Mutating an antibody Fv against the sulfite reductase hemoprotein

The surface covered by this antibody centred on a helix of the sulfite reductase (NADPH) hemoprotein beta-component from Gammaproteobacteria. Acidic and glutamine side chains surrounded an exposed leucine there, and the target's C-terminal stretch lay alongside. Effects on binding were inferred from computed models of the complex, so neither structures nor outcomes were measured.

Target sequence, possibly one domain of the protein: MWQSHVAEVGLVGKAPDRYNLHLGGNKEGTRVPKMYKENISSAQILEELDLLVEQWSQDRKADEAFGDFVIRAGVVPEVLVSKRDFHA

Starting heavy and light variable domains: VH: EVQLVQSGAEVKKPGDSLKISCKGSGYTFSAYIIGWVRQKPGKGLEWMGIIDPGDSDTRYSPSSLGQVSISVDKSISTAYLQWSSLKASDTAMYYCARILTLYYNGRPSQIFKYWGQGTLVTVSS VL: QSVLTQPPSVSAAPGQKVTISCSGSNSNIGSNGVSWYQQLPETAPKLLIYENHIRRSGIPDRFSGSKSGTSATLGITGLQTGDEADYYCGTYDSSLGGYVFGTGTKVTVL

In silico complex, binder last:
Amino acid sequence: MWQSHVAEVGLVGKAPDRYNLHLGGNKEGTRVPKMYKENISSAQILEELDLLVEQWSQDRKADEAFGDFVIRAGVVPEVLVSKRDFHA
Amino acid sequence: EVQLVQSGAEVKKPGDSLKISCKGSGYTFSAYIIGWVRQKPGKGLEWMGIIDPGDSDTRYSPSSLGQVSISVDKSISTAYLQWSSLKASDTAMYYCARILTLYYNGRPSQIFKYWGQGTLVTVSS
Amino acid sequence: QSVLTQPPSVSAAPGQKVTISCSGSNSNIGSNGVSWYQQLPETAPKLLIYENHIRRSGIPDRFSGSKSGTSATLGITGLQTGDEADYYCGTYDSSLGGYVFGTGTKVTVL
């Protein structure tokens, strides 16, 4: 794995005001965030993070970092899922 | 800010066709599923179906399948609900909503976070 | 059409507590996260709680949600006249292949 300065949340620019949102990194940068959603605007990113922070603040273990929470809670999915089940 | 703005109220007769609209703004329209929810007078909320604006993939509730058509026009960020022949029983408030999919314990959960203001459709002779 | 059963109405005096049950099955509440929606008179529904118990930002903690088995519960403490509304549970149902809402509960403040 390539070592980089990554935070718990990563953004990859695609176009003006279009990003891929990555989650599940750690503050030390030893765990790379995984892509969570692609090609969304900065406003949509704030909306997504608002909901995830709501979940974290209400369900986190003591001293649990946001990046660790989203891994433990299974927020970052392992496979793409069908829209048939309302999956993203 | 995310907004869903629906077309105005409609007064129709049985047999009329109708197409009502839901225009999304403040987000990437093609990135989020739009759902339609019906509420008949004095009754509860009833899920009618969904559309993915990215590929126009649709899914209908059993009561809506074959009775109504859901579509989108991505060029104007608008979803539609359409009847070819209205019935008196179609009298209802119709809401569009943007569906956000969340994950918890590897399981997806759908929530209706943003709602349009509703379109009242009255079908009477 | 709904497969989630709620009481038609509940009522209490200001300051009291009400609870609203939502009964389902393994294919819906038993397997999927439950949301709660408030519909004030003549308005669109508003999301209060999602993932069984997570309050939306701006929703006071006197609103609470929980789930046990195939049933979910919304609790409202410190009841206020502004809480008079219809309340709906909702979740995905795998046997239906779609979303379902509960039958709805009218909360009346006496």
């Amino acid at each position: 794995m390539w070592q980089s300065h990554v935070a718990e949340v990563g953004l990859v620019g695609k176009a003006p005001d279009r990003y891929n949102l990555h989650l599940g990194g750690n503050k030390e940068g030893t765990r790379v965030p995984k892509m969570y959603k692609e090609n969304i605007s900065s406003a949509q990113i704030l909306e997504e993070l608002d909901l995830l922070v709501e979940q974290w603040s209400q369900d986190r273990k003591a001293d649990e970092a946001f990046g660790d929470f989203v891994i433990r809670a299974g927020v970052v999915p392992e496979v793409l899922v069908s829209k048939r089940d309302f999956h993203a | 800010e995310v907004q869903l703005v629906q077309s105005g109220a409609e007064v129709k007769k049985p047999g009329d066709s109708l197409k009502i609209s839901c225009k999304g703004s403040g987000y990437t329209f093609s990135a989020y599923i739009i759902g339609w929810v019906r509420q008949k007078p004095g009754k509860g909320l009833e899920w009618m179906g969904i559309i993915d604006p990215g590929d126009s993939d649709t899914r209908y509730s059993p009561s809506s399948l074959g009775q109504v058509s859901i579509s989108v026009d991505k060029s104007i960020s608008t979803a539609y609900l359409q009847w070819s022949s209205l019935k008196a029983s179609d009298t209802a408030m119709y809401y569009c909503a943007r569906i956000l999919t969340l994950y918890y314990n590897g399981r997806p959960s759908q929530i209706f976070k943003y709602w349009g203001q509703g379109t009242l459709v009255t079908v009477s002779s | 059409q709904s497969v989630l059963t709620q009481p038609p109405s509940v009522s209490a005096a200001p300051g009291q507590k009400v609870t609203i049950s939502c009964s389902g099955s393994n294919s819906n509440i038993g397997s999927n996260g439950v949301s709660w929606y408030q519909q004030l008179p003549e308005t669109a529904p508003k999301l209060l709680i999602y993932e069984n118990h997570i309050r939306r930002s701006g929703i006071p903690d006197r609103f609470s949600g929980s789930k046990s088995g195939t049933s979910a519960t919304l609790g409202i403490t410190g009841l206020q006249t502004g809480d008079e509304a219809d309340y709906y549970c909702g979740t995905y149902d795998s046997s239906l292949g779609g979303y379902v809402f509960g039958t709805g509960t009218k909360v009346t403040v006496l």

Residues are numbered sequentially along each chain. At the start, heavy Arg98 and Lys113 formed salt bridges with target Glu47, and light Arg56 with target Asp50 and Glu54. Heavy Leu100, heavy Leu102 and light Tyr50 covered target Leu51. Each mutant was made from, and compared with, the best design so far, called the incumbent.

1. Heavy p.Leu102Ile was predicted to be neutral. The leucine in CDR-H3 had rested against target Leu51, whereas isoleucine only grazed Leu51 and Gln55. Light Tyr50 gained packing on target Glu54, while heavy Asp52 lost its salt bridge to target Lys83. A differently branched hydrophobic residue seemed tolerable, but the starting design remained the incumbent.

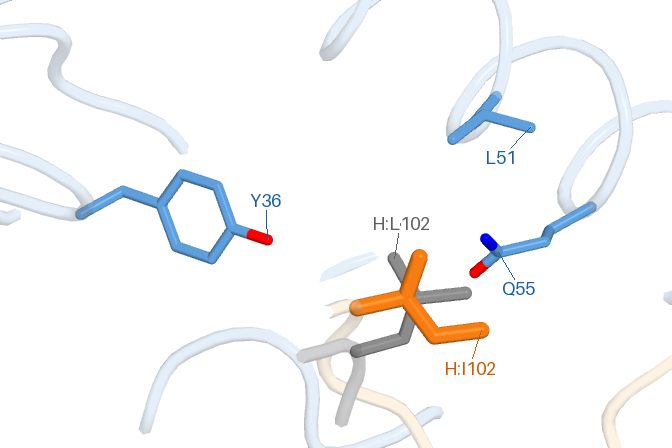
Heavy p.Leu102Ile is shown with the old side chain in gray, the new one in orange, and target Tyr36, Leu51 and Gln55 in blue. These views use one predicted model apiece and draw its polar contacts as dashes; a bond that most other predictions lack is treated as absent in the text.

2. Heavy p.Leu102Glu + light p.Tyr50Pro + light p.Gly97Arg was predicted to bind far more weakly and was discarded. No reliable complex emerged. Glutamate would bring negative charge to target Leu51 on an already acidic helix, and proline would remove the framework tyrosine's packing and hydrogen bonds around Leu51 and Glu54. Light Gly97, in CDR-L3, had no lasting contact. The individual effects could not be separated.

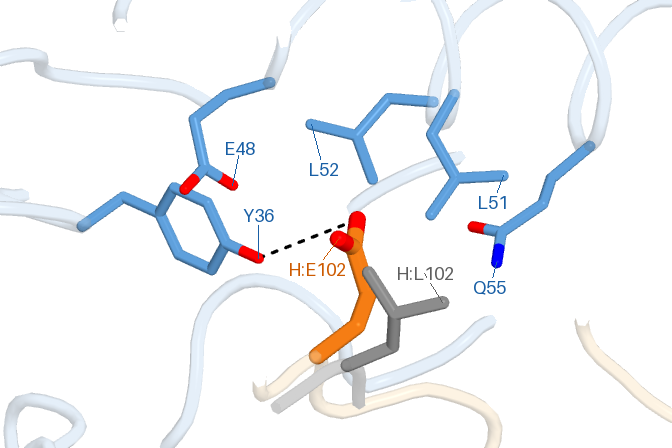
Heavy p.Leu102Glu is shown near target Glu48, Leu51 and Leu52.

3. Heavy p.Tyr32Phe + heavy p.Tyr103Asn + light p.Ile54Thr was predicted to boost binding and became the incumbent. The antibody shifted on the target. In CDR-H1, the ring at heavy 32 extended its packing from target Gln44 to Ala43 and Glu47. Heavy 103 left target Val75 and Val81 and hydrogen-bonded through its backbone to Tyr36, on a strand. Light Thr54, in CDR-L2, kept contact with target Glu54 and Gln55 but released Gln58. The gain belonged to the set as a whole.

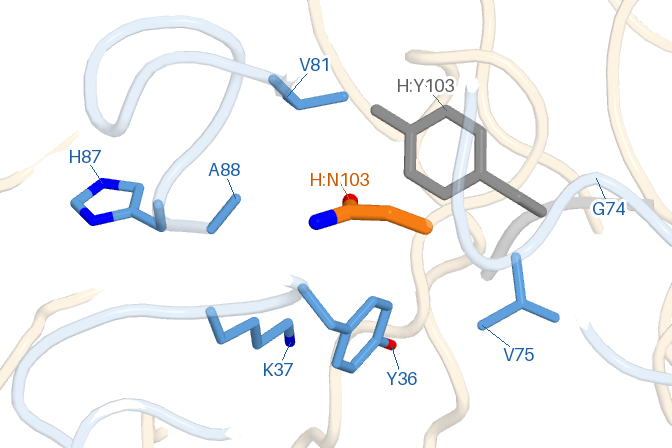
Heavy p.Tyr103Asn is shown with target Tyr36, Lys37, Val75 and Val81.

4. Heavy p.Ala31Ser was predicted to be strongly deleterious and was not kept. The CDR-H1 alanine had lain against target Gln44, and with serine the antibody found no dependable placement. The earlier contacts did not explain so large an effect from one added hydroxyl.

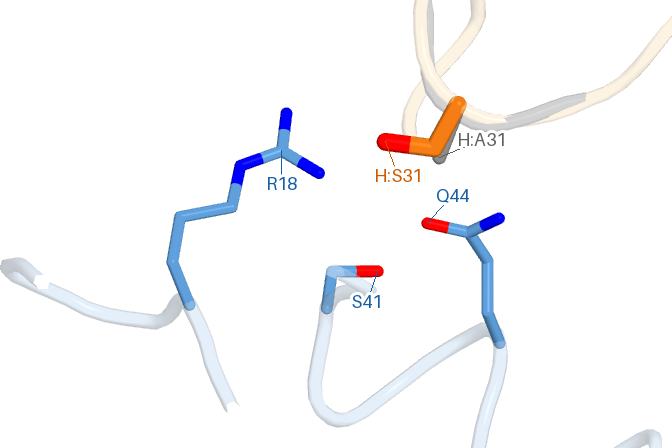
Heavy p.Ala31Ser is overlaid on the incumbent's pose beside target Arg18, Ser41 and Gln44.

5. Heavy p.Gly54Tyr + heavy p.Leu100Val was predicted to bind more tightly and took over as incumbent. The binding position shifted again. In CDR-H2, tyrosine just reached target Arg18, where glycine had made no regular contact. The shorter valine in CDR-H3 stayed on target Glu47 and Leu51 but gave up Glu48. An aromatic ring can pair well with arginine, and valine may have eased the fit against the helix, though neither was tested alone.

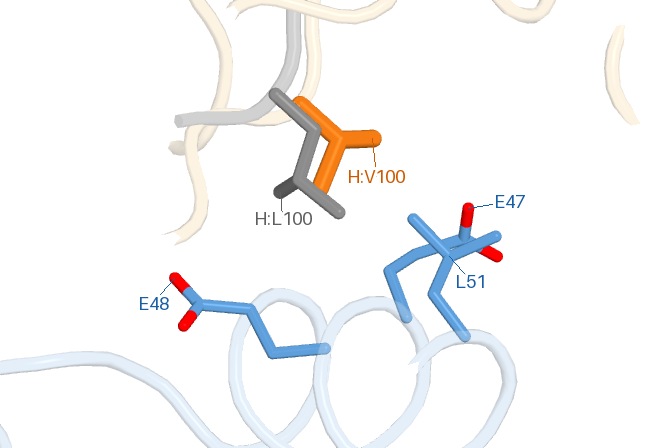
Heavy p.Leu100Val is shown against target Glu47, Glu48 and Leu51.

6. Heavy p.Tyr54Val + light p.Tyr50Met was predicted to diminish binding, so the incumbent stood. Valine fell short of target Arg18. Methionine still touched target Leu51 but lost the tyrosine's hydrogen bonds to the Leu51 backbone and to Glu54. Light Arg56 and Ser57 also lost contacts with that glutamate, suggesting that hydrophobic packing at light 50 was not enough to hold this region.

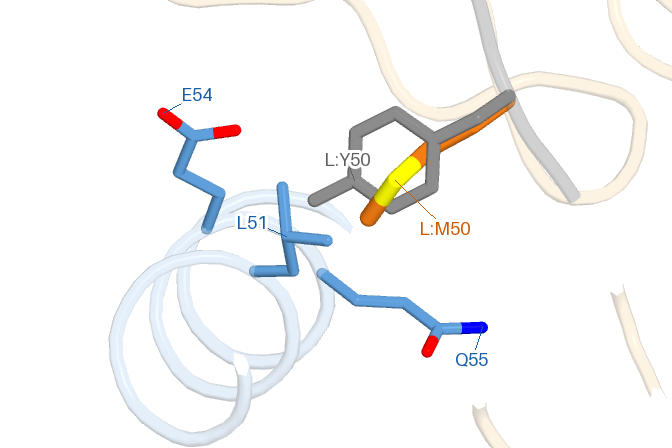
Light p.Tyr50Met is shown with target Leu51, Glu54 and Gln55.

7. Heavy p.Asn105Val + light p.Arg56Lys was predicted to bind much more weakly and was dropped. The complex could not be modelled with confidence. Heavy Asn105 had made a backbone-to-backbone hydrogen bond with target Gly74, a loop contact that beta-branched valine might distort. Lysine kept the charge of light Arg56 but lacked the broad guanidinium group that had bridged target Asp50 and Glu54. Either mutation could have been responsible.

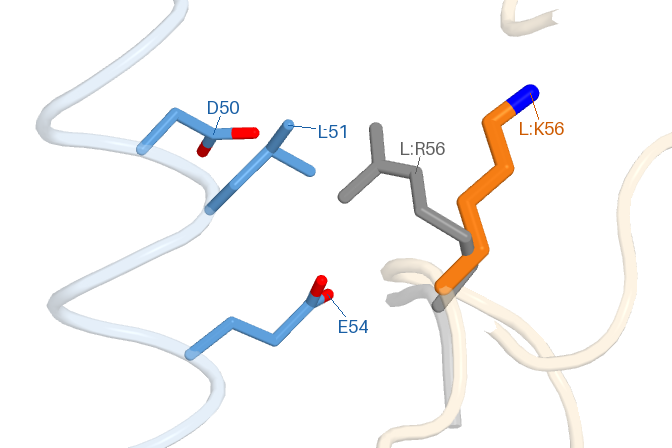
Light p.Arg56Lys is overlaid on the incumbent's pose near target Asp50, Leu51 and Glu54.

8. Heavy p.Asn103Gly + heavy p.Gly106Ser was predicted to be deleterious, leaving the incumbent in place. Gly103 kept the backbone hydrogen bond to target Tyr36 and added bonding to Lys37, but no longer packed against Tyr36. Heavy 106 had no consistent contact in either form. Heavy Leu102 lost target Leu52 and heavy Tyr104 lost its hydrogen bond to target Gln55, so moving the glycine may have unsettled CDR-H3.

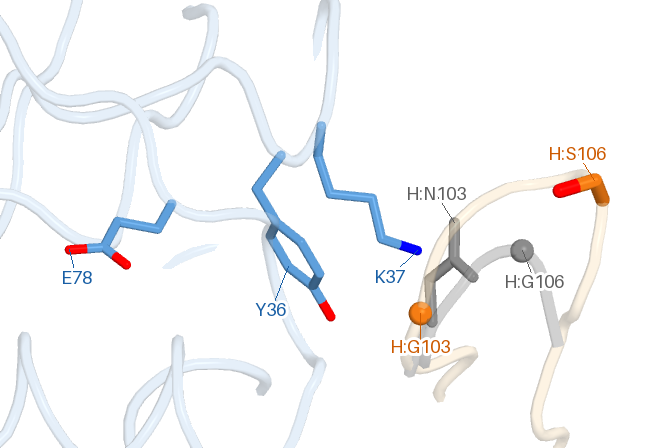
Heavy p.Asn103Gly + heavy p.Gly106Ser is shown near target Tyr36, Lys37 and Glu78.

9. For heavy p.Tyr104Asp + light p.Thr54Ile, binding was predicted to weaken, and neither mutation was retained. The antibody docked differently. Heavy Tyr104 had spanned target Gln55 and Val75, whereas aspartate lay at Val9 and Leu11. Light 54 moved from target Glu54 and Gln55 to Tyr19, Ser42 and Ile45. Since isoleucine had fitted the original site at the start, trading a ring for a small acid was the likelier cause.

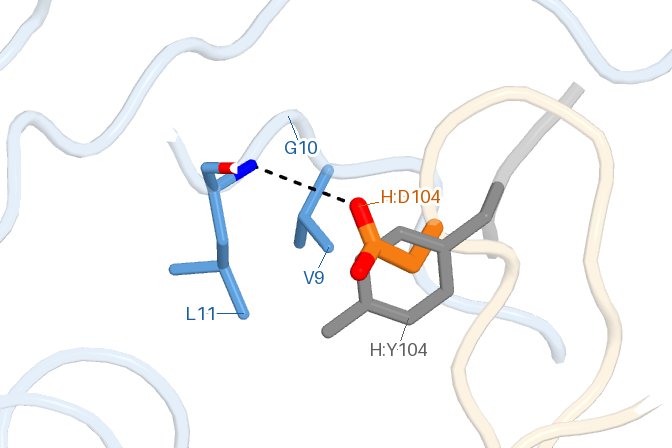
Heavy p.Tyr104Asp is shown with target Val9, Gly10 and Leu11, with the incumbent overlaid on the mutant's pose.

10. Heavy p.Thr101Val + light p.Tyr50Trp + light p.Arg56Lys was predicted to diminish binding sharply and was set aside. No trustworthy arrangement was found. Heavy Thr101 had bonded to target Lys37 through its backbone, which valine could in principle preserve. Tryptophan would add bulk and remove the hydroxyl beside target Leu51 and Glu54. Lysine at light 56 again accompanied a large loss, but again with other mutations present.

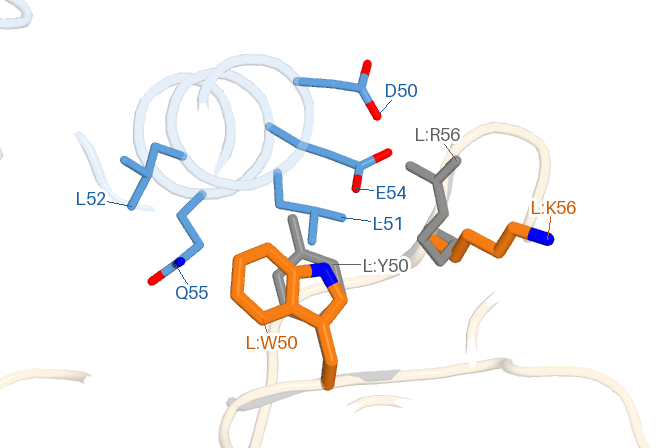
Light p.Tyr50Trp + light p.Arg56Lys is overlaid on the incumbent's pose near target Asp50, Leu51 and Glu54.

11. Heavy p.Ala31Gly + heavy p.Tyr114Arg was predicted to be highly deleterious and was not adopted. The model gave no credible binding position. Glycine removed the methyl group that had met target Gln44 and may have loosened CDR-H1. Heavy Tyr114, at the end of CDR-H3, had only brushed target Glu47, and the opposite charge of arginine did not rescue the pair.

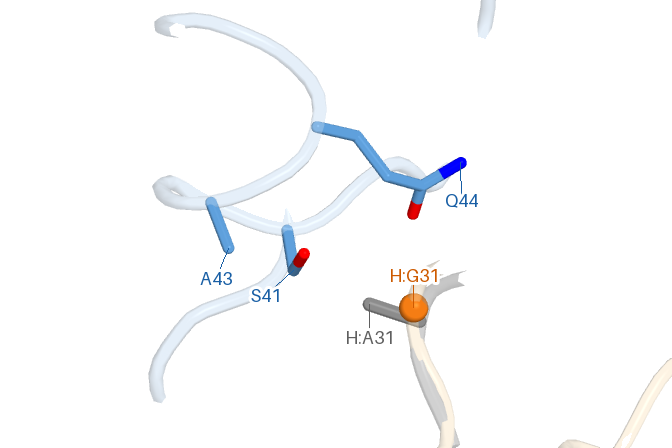
Heavy p.Ala31Gly is overlaid on the incumbent's pose beside target Ser41, Ala43 and Gln44.

12. Heavy p.Ala31Ser + heavy p.Asn105Gly was predicted to be beneficial and became the new incumbent. Ser31 kept the packing on target Gln44 and added a hydrogen bond to Ser41. Gly105 gave up packing on target Gly74 but preserved the backbone bond, which needs no side chain. The same serine had fared very badly in mutant 4, so its effect apparently depended on Gly105, on the mutations inherited from mutant 5, or on both.

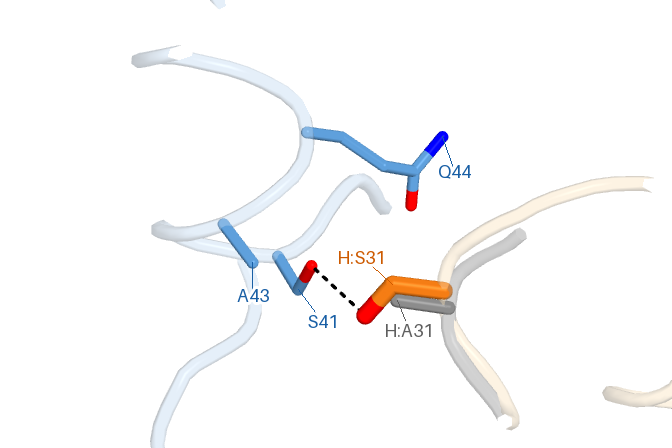
Heavy p.Ala31Ser is shown with target Ser41, Ala43 and Gln44.

13. Heavy p.Ile111Tyr + light p.Tyr50Arg was predicted to bind far more weakly and went no further. Heavy 111, in CDR-H3, only skimmed target Leu51 before and after. Light Arg50 kept its hold on Leu51 and formed a salt bridge with target Glu54, but lost the ring's packing on Glu54 and Gln55. Heavy Leu102 also came away from target Glu48 and Leu51. The new charge pair apparently could not offset the poorer fit.

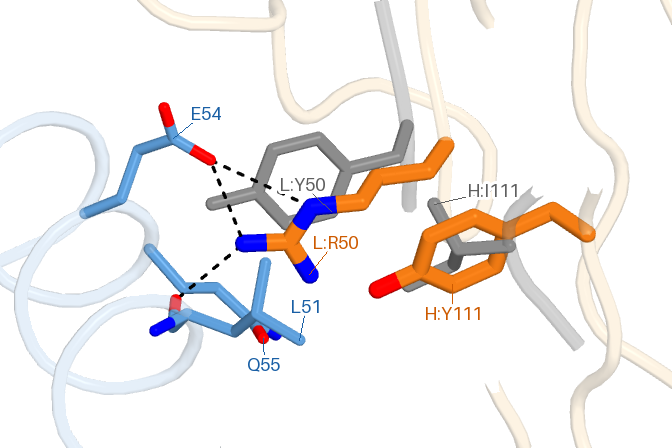
Light p.Tyr50Arg + heavy p.Ile111Tyr is shown with target Leu51, Glu54 and Gln55.

14. Heavy p.Tyr104Phe + heavy p.Phe112Tyr + light p.Thr54Ile was predicted to diminish binding, and the incumbent was unchanged. Phe104 still lay on target Gly74 and Val75 but, lacking a hydroxyl, lost the hydrogen bond to Gln55. Heavy 112 stayed out of regular contact, and light Ile54 regained target Gln58. The missing hydrogen bond was a plausible cause, although it was not isolated.

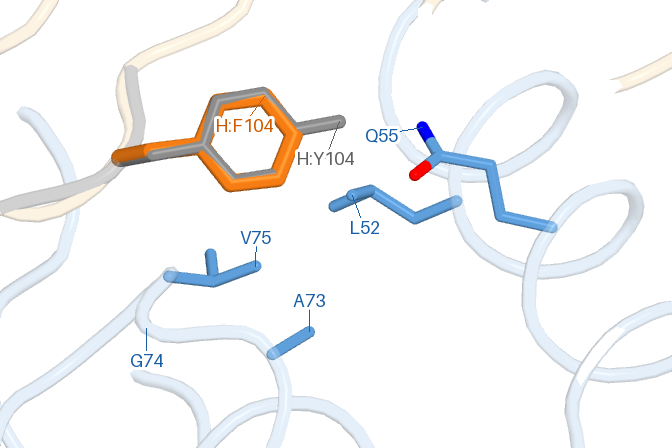
Heavy p.Tyr104Phe is shown with target Gln55, Gly74 and Val75.

15. Heavy p.Tyr54Trp + heavy p.Asn103Ile was predicted to bind more weakly and was not carried forward. Tryptophan met target Arg18 as tyrosine had, and isoleucine kept both the backbone bond and the packing at target Tyr36. Heavy Tyr104 lost contact with target Gly74, but otherwise the contacts offered little explanation.

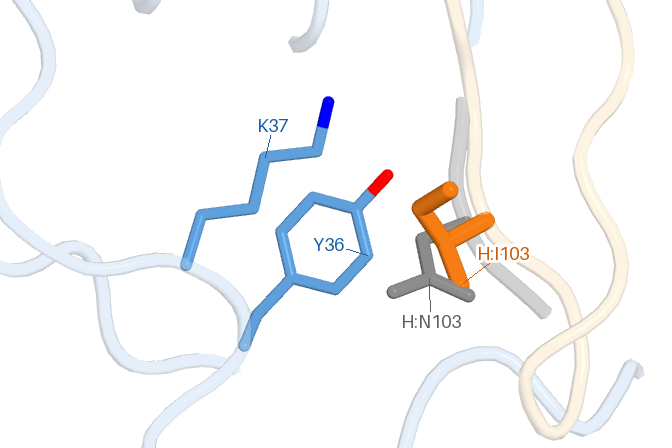
Heavy p.Asn103Ile is shown beside target Tyr36 and Lys37.

16. Heavy p.Ser31His + heavy p.Asn103Ile was predicted to be deleterious, and the incumbent stayed. Histidine kept the hydrogen bond to target Ser41 and added bonding to Arg18 and Gln44, but heavy Tyr54 lost its packing on that arginine. Ile103 again preserved the contacts with target Tyr36. Its presence in both weaker mutants hinted that beta-branching suited this loop position poorly.

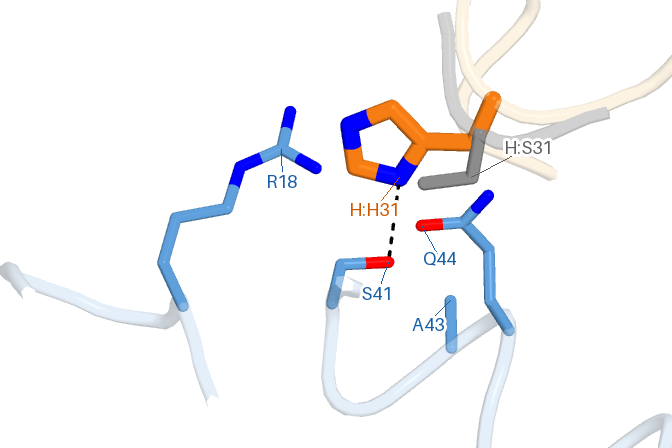
Heavy p.Ser31His is shown with target Arg18, Ser41 and Gln44.

17. With heavy p.Tyr114Ser, the antibody was predicted to bind more tightly, and this mutant became the incumbent. Tyrosine had made only marginal contact with target Glu47, and serine made no persistent contact. The gain belonged to this mutation, yet no new interaction explained it. Removing bulk may have helped the base of CDR-H3 settle.

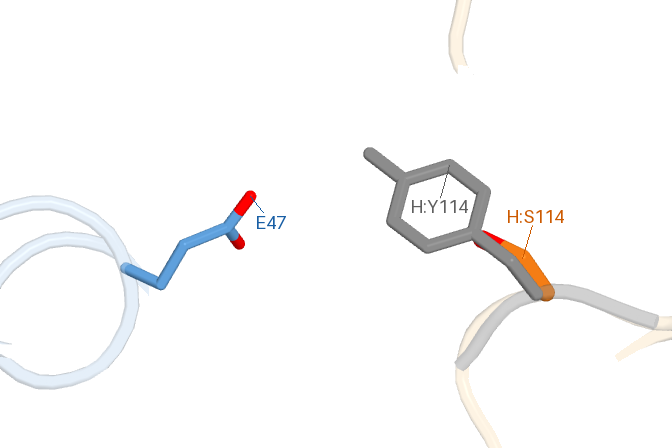
Heavy p.Tyr114Ser is shown near target Glu47.

18. Heavy p.Phe32Tyr was predicted to diminish binding greatly and was not kept. The restored tyrosine hydrogen-bonded to target Glu48 and packed on Ile40 and Gln44, leaving Ala43 and Glu47. Heavy Leu102 lost target Glu48 and Leu52, and heavy Asn103 lost its packing on target Tyr36. Accommodating the hydroxyl seemingly disturbed the ring and CDR-H3 together, which supported phenylalanine in this background.

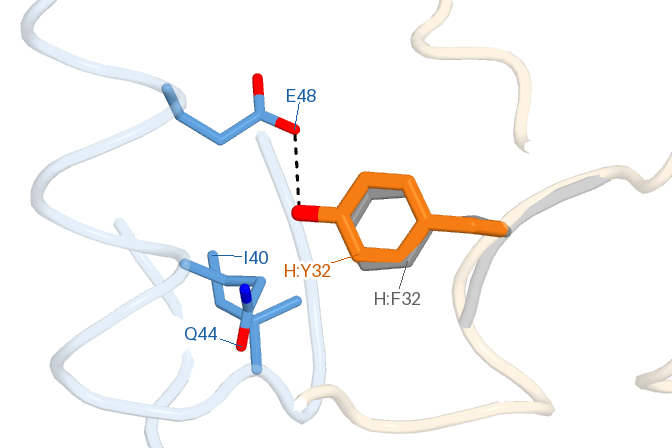
Heavy p.Phe32Tyr is shown with target Ile40, Gln44 and Glu48, with the incumbent overlaid on the mutant's pose.

Mutant 17 was the best overall, with a confidently modelled interface, and was predicted to bind far more tightly than the starting design. It carried heavy p.Ala31Ser + p.Tyr32Phe + p.Gly54Tyr + p.Leu100Val + p.Tyr103Asn + p.Asn105Gly + p.Tyr114Ser, together with light p.Ile54Thr.

Final sequences: VH: EVQLVQSGAEVKKPGDSLKISCKGSGYTFSSFIIGWVRQKPGKGLEWMGIIDPYDSDTRYSPSSLGQVSISVDKSISTAYLQWSSLKASDTAMYYCARIVTLNYGGRPSQIFKSWGQGTLVTVSS VL: QSVLTQPPSVSAAPGQKVTISCSGSNSNIGSNGVSWYQQLPETAPKLLIYENHTRRSGIPDRFSGSKSGTSATLGITGLQTGDEADYYCGTYDSSLGGYVFGTGTKVTVL

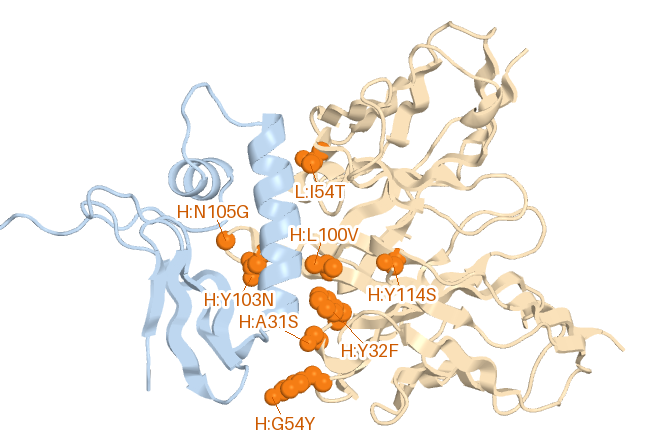
The final complex is shown with the target in pale blue, the antibody in pale orange, and side chains that differ from the start as orange spheres.

For this target, the predictions favored a hydrophobic cover over the helix, edged by positive charge. Heavy Val100, heavy Leu102 and light Tyr50 covered target Leu51. Heavy Arg98 and Lys113 paired with target Glu47, and light Arg56 with target Asp50 and Glu54. Tyrosines at light 50 and heavy 104 supplied both packing and hydrogen bonds, while light His53 bonded to target Asp59.

At the start of the helix, the models preferred phenylalanine at heavy 32 and, in the later background, serine at heavy 31, with heavy Tyr54 against target Arg18 nearby. CDR-H3 used its backbone to hold target Tyr36, Lys37, Gly74 and Val75, and did best with asparagine at heavy 103, glycine at heavy 105 and a small serine at heavy 114.

The predictions argued most directly against restoring the hydroxyl at heavy 32. With less certainty, because the mutations came in groups, they also disfavored replacing light Tyr50, light Arg56 or heavy Tyr104, putting an acid at heavy 102, and placing beta-branched residues at heavy 103 or 105. An added hydrogen bond or salt bridge was no assurance of tighter predicted binding when the surrounding packing was lost.